The target was a SpoIIAA-like protein from Maribacter.

Target sequence: MGWTSNHIASEHRMELTLKGKIDYDTLLEAVLTNVEKSNEFNALNHLVDCTALIADFDRRVLFELPNKLYPEWGMVPTTRIALIEPRNIDAKGKAEFYVYAMKKLGWDTAIFSNRKKALTWLNQS

Starting minibinder sequence: SLMQIKQTKEKIVEVKKLLAEAKAAVVASGGAKDDRMMVRIRKLQLNHHQKTLAQLQAEYAAQ

Every structure and outcome you'll hear about was computed, and none was measured in an experiment.

The first mutant carried N47L, and what happened to predicted binding was that it stayed about put. In the binder's second helix, N47 had hydrogen-bonded to the target's N39. Leucine still rested against N39 but couldn't make that bond, and the binder's K51 lost its bonds to N39 too. Those bonds seemed dispensable here, and the starting design remained the incumbent.

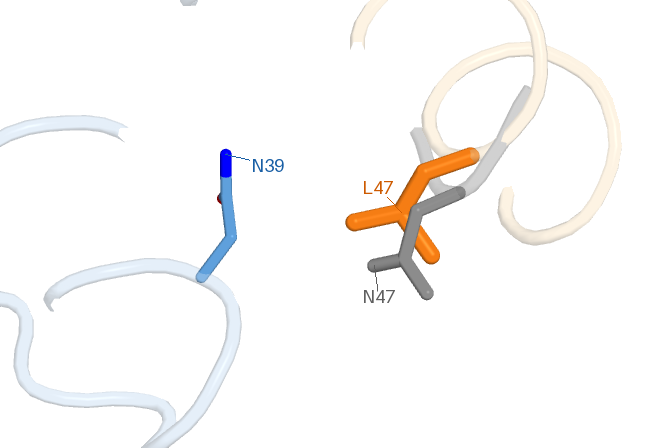
N47L beside target N39, with the old side chain in gray, the new one in orange and the target's residues in blue. Throughout, dashed lines are the polar contacts of just the one model drawn; only those that persist from model to model count as bonds in the text.

Next came I41E with H49A, and if I had to sum up the prediction in a word, it'd be better. The binder's I41 had leaned on target W73, and glutamate reached L32 as well. Position 49 had no steady contact before or after. A salt bridge to target E29 passed from the binder's R40 to its K33, while its M37 gained E29 and its L44 lost V35 and N39. I couldn't credit either edit alone, and both went into the new incumbent.

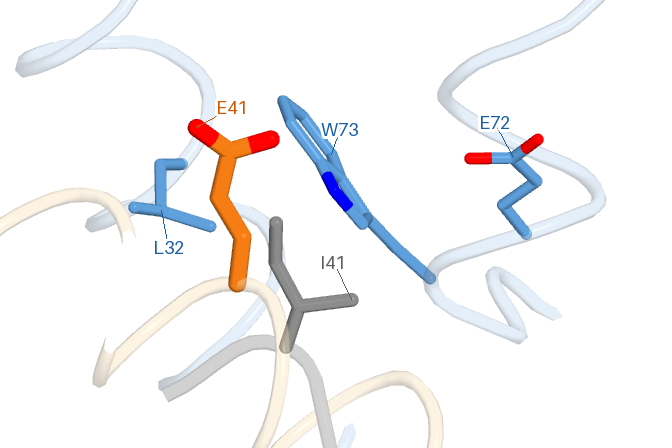
I41E with target L32, E72 and W73.

According to the structural model, M37Y sharply decreased binding. The binder's methionine had lain against target E29 and L32, and with tyrosine there was no reliable placement on the target. Perhaps a rigid ring couldn't settle where a flexible chain had.

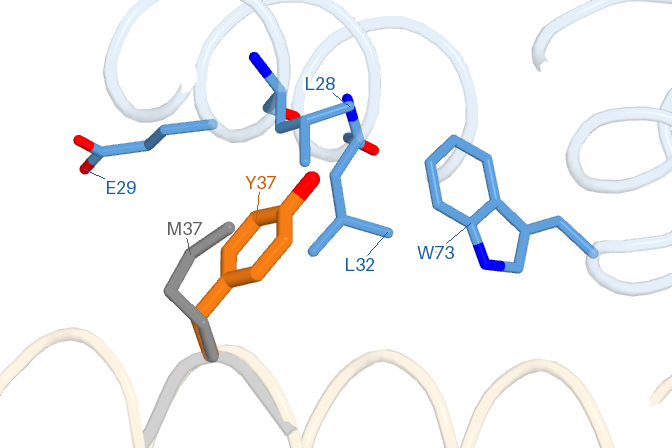
M37Y, laid onto the incumbent's pose, with target L28, E29, L32 and W73.

Incorporating K33E and L44F together was predicted to reduce affinity greatly. The binder's K33 had paired with target E29, and its L44 had nestled against L32, E36 and W73. The mutant had no trustworthy bound structure. Charge repulsion, crowding by the ring, or both could have been responsible.

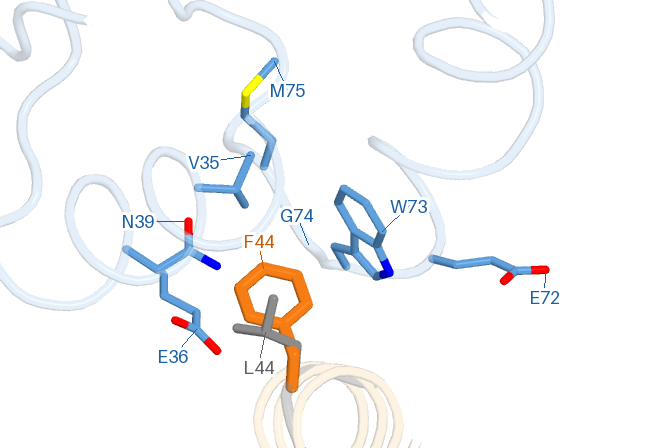
L44F, laid onto the incumbent's pose, with target V35, E36, N39 and W73 among its neighbors.

After R40W, modelled binding deteriorated badly. The binder's arginine had lain along target L32 and E36, hydrogen-bonded to T33 and formed a salt bridge with E36. Tryptophan offered bulk without the charge, which probably suited this acidic patch poorly, and the model couldn't dock it with any certainty.

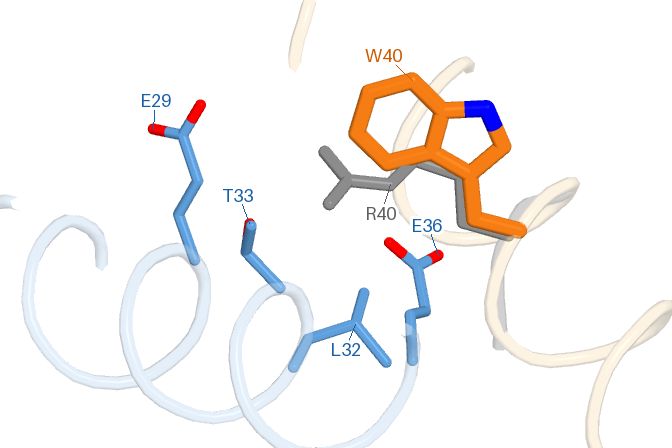
R40W, laid onto the incumbent's pose, with target E29, L32, T33 and E36.

What happened to predicted binding with E41M and L44I was that it went far down. Methionine kept target L32 and W73 and added L28, while isoleucine traded L32 for V35. The salt bridge to target E29 returned from the binder's K33 to R40, and its Q45 and H48 gained contacts. These shifts didn't explain the drop, or tell me which edit caused it.

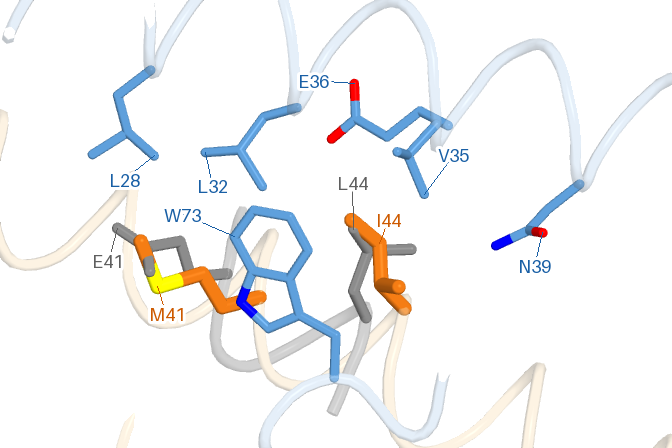
L44I and E41M with target L28, L32, V35, E36, N39 and W73.

If I had to sum up the forecast for E41K in a word, it'd be worse. Lysine touched target L32 and W73 just as glutamate had, so the contacts gave no explanation. The reversed charge may have mattered, and the incumbent kept its glutamate.

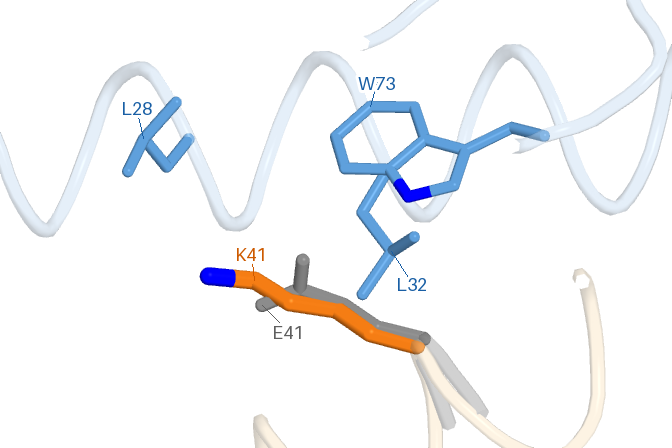
E41K with target L28, L32 and W73.

According to the model, M37W greatly weakened binding. Methionine's fit against target E29 and L32 gave way to an uncertain complex. Both aromatics had now fared alike, suggesting little room for a ring at this binder position.

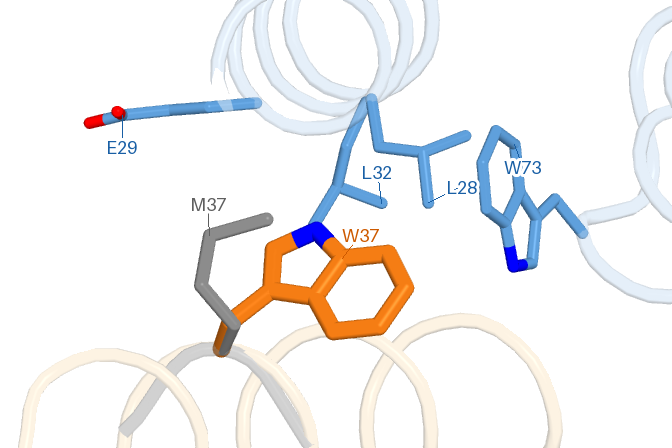
M37W, laid onto the incumbent's pose, with target L28, E29, L32 and W73.

Incorporating L44V cut expected affinity steeply. Valine still met target L32, E36 and W73, so the list of partners didn't account for it. My guess was that a shorter side chain, branched next to the backbone, filled the space less well and favored the helix less.

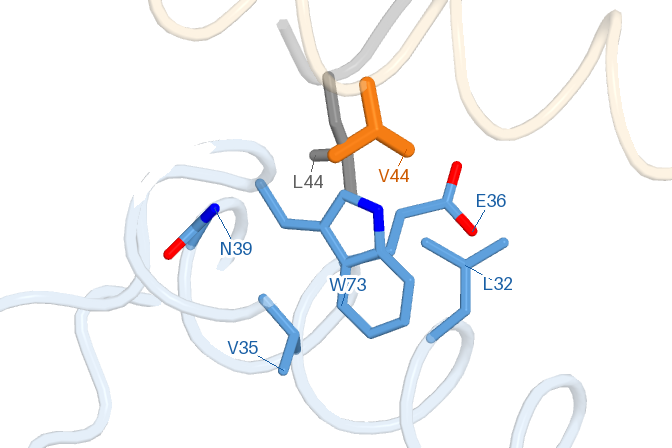
L44V with target L32, V35, E36, N39 and W73.

After M37I and H48S, computed binding deteriorated. Isoleucine kept target E29 but lost L32. The binder's H48 had sat against target G74, whereas serine only grazed the stretch from P71 to G74. Both edits thinned the interface, so I couldn't divide the blame.

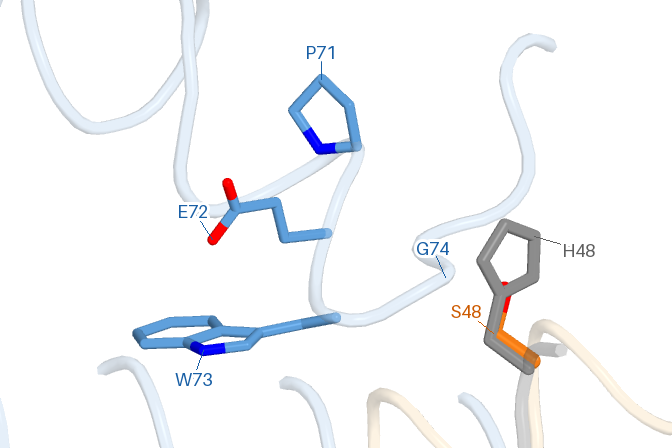
H48S with target P71, E72, W73 and G74.

With R40H, what happened to predicted binding was that it plunged. Arginine's links to target L32, T33 and E36 were replaced by no dependable arrangement at all. Histidine, shorter and mostly uncharged, presumably couldn't stand in for it.

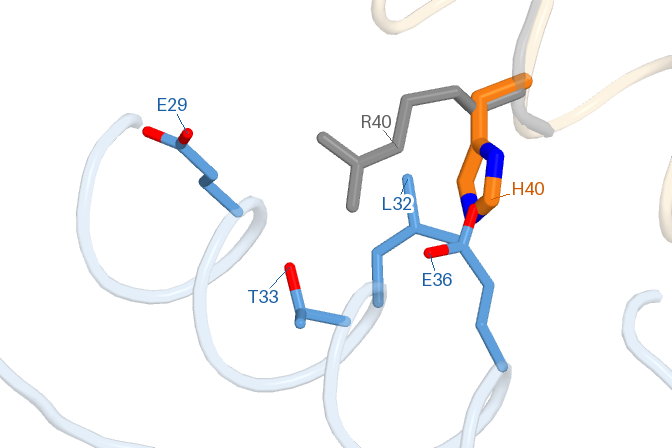
R40H, laid onto the incumbent's pose, with target E29, L32, T33 and E36.

If I had to sum up R40T with L44Q, the prediction would be much worse. Threonine gave up the charge that had paired with target E36, and glutamine put a polar group where leucine had met L32 and W73. Either might have been enough to leave the binder, as it was here, without a convincing placement.

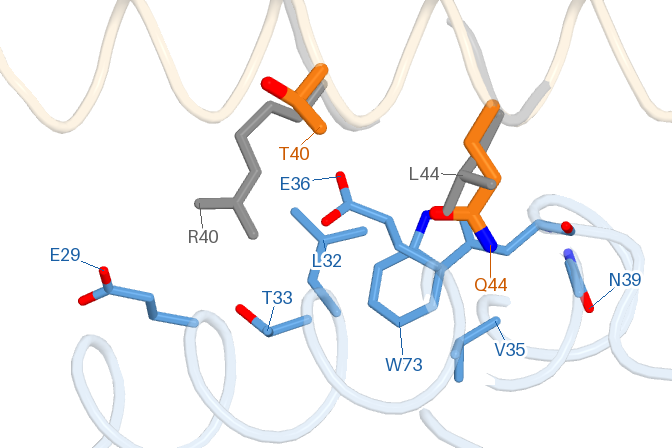
L44Q and R40T, laid onto the incumbent's pose, with target E29, L32, T33, V35, E36, N39 and W73.

According to the structural model, L44I on its own decreased binding severely. Leucine had fitted against target L32, E36 and W73, yet its isomer yielded no credible complex. Shape apparently mattered beyond greasiness, and this edit could have accounted for the earlier drop alongside E41M.

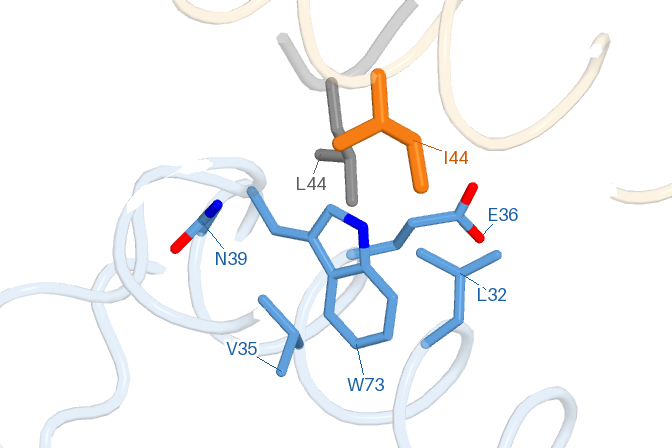
L44I, laid onto the incumbent's pose, with target L32, V35, E36, N39 and W73.

Incorporating L44H and Q45Y was expected to reduce affinity a great deal. The binder moved to a different pose. Position 44 left target L32, E36 and W73 for P71 and the backbone of N67. Position 45 left E72, bonding to the backbone of P77 and touching L105, G106 and W107. The new contacts evidently didn't make up for the old ones.

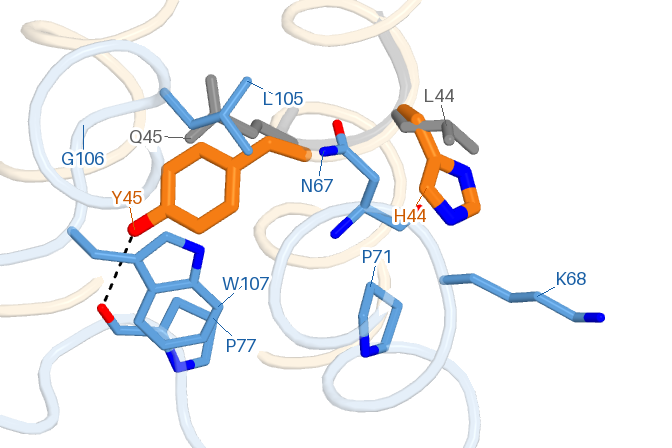
L44H and Q45Y, with the old binder laid onto the new pose, near target N67, P71, P77, L105, G106 and W107.

Modelled binding after E41N deteriorated dramatically. Glutamate had reached target L32 and W73, but with asparagine the model couldn't settle on a complex. The shorter side chain may have lacked the reach, and asparagine is also a poorer helix former.

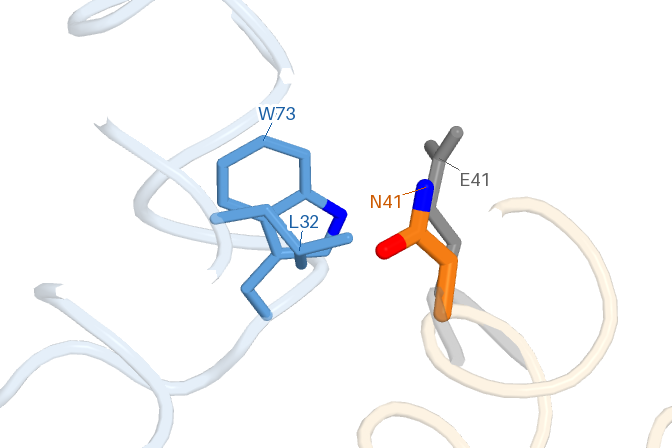
E41N, laid onto the incumbent's pose, with target L32 and W73.

What happened to predicted binding with H48F was that it went up. Histidine had rested only on target G74, while phenylalanine spread across V35, N39, W73, G74 and M75. The binder's L44 also regained V35 and N39, and its R40 recovered the salt bridge to E29. The larger, nonpolar ring seemed to fill the space between the target's helix and loop, and this mutant became the incumbent.

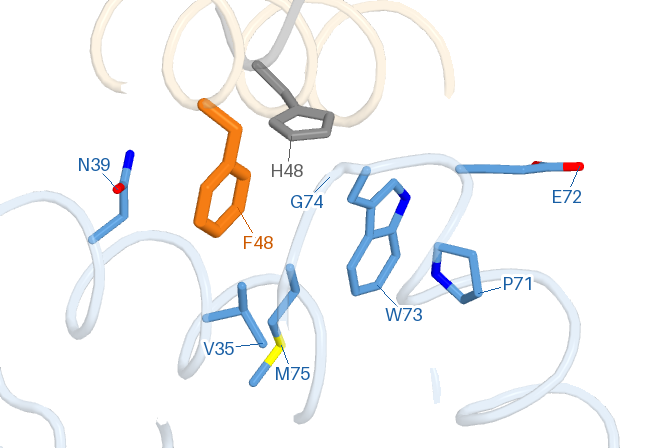
H48F with target V35, N39, W73, G74 and M75 among its neighbors.

That left I41E, H48F and H49A as the best design overall, predicted to bind far better than the start, and with a confidently modelled interface.

Final sequence: SLMQIKQTKEKIVEVKKLLAEAKAAVVASGGAKDDRMMVRERKLQLNFAQKTLAQLQAEYAAQ

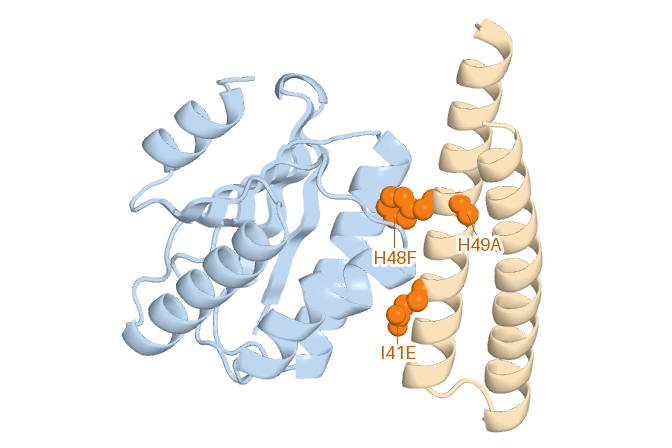
The whole final complex, with the target in pale blue, the binder in pale orange and the side chains that differ from the start as orange spheres.

So what did this target want? The predictions favored one binder helix bringing nonpolar side chains to the target's L32, V35 and W73, and positive charges to its E29 and E36. On the binder, that meant leucine at 44, where every mutant that replaced it fared far worse, and phenylalanine at 48, against the target's G74 and M75. It meant arginine at 40 and flexible methionine at 37. At 41, glutamate beat lysine and asparagine, and in the final model it hydrogen-bonded to target W73. The binder's K33, Q45 and K51 added polar links to target E29, the E72 backbone, and N39 and N42, respectively, though none was edited alone.

The predictions argued against aromatic rings at binder positions 37 and 40, against giving up the charge at 40, against a positive or short polar side chain at 41, and against even the conservative swaps to isoleucine or valine at 44.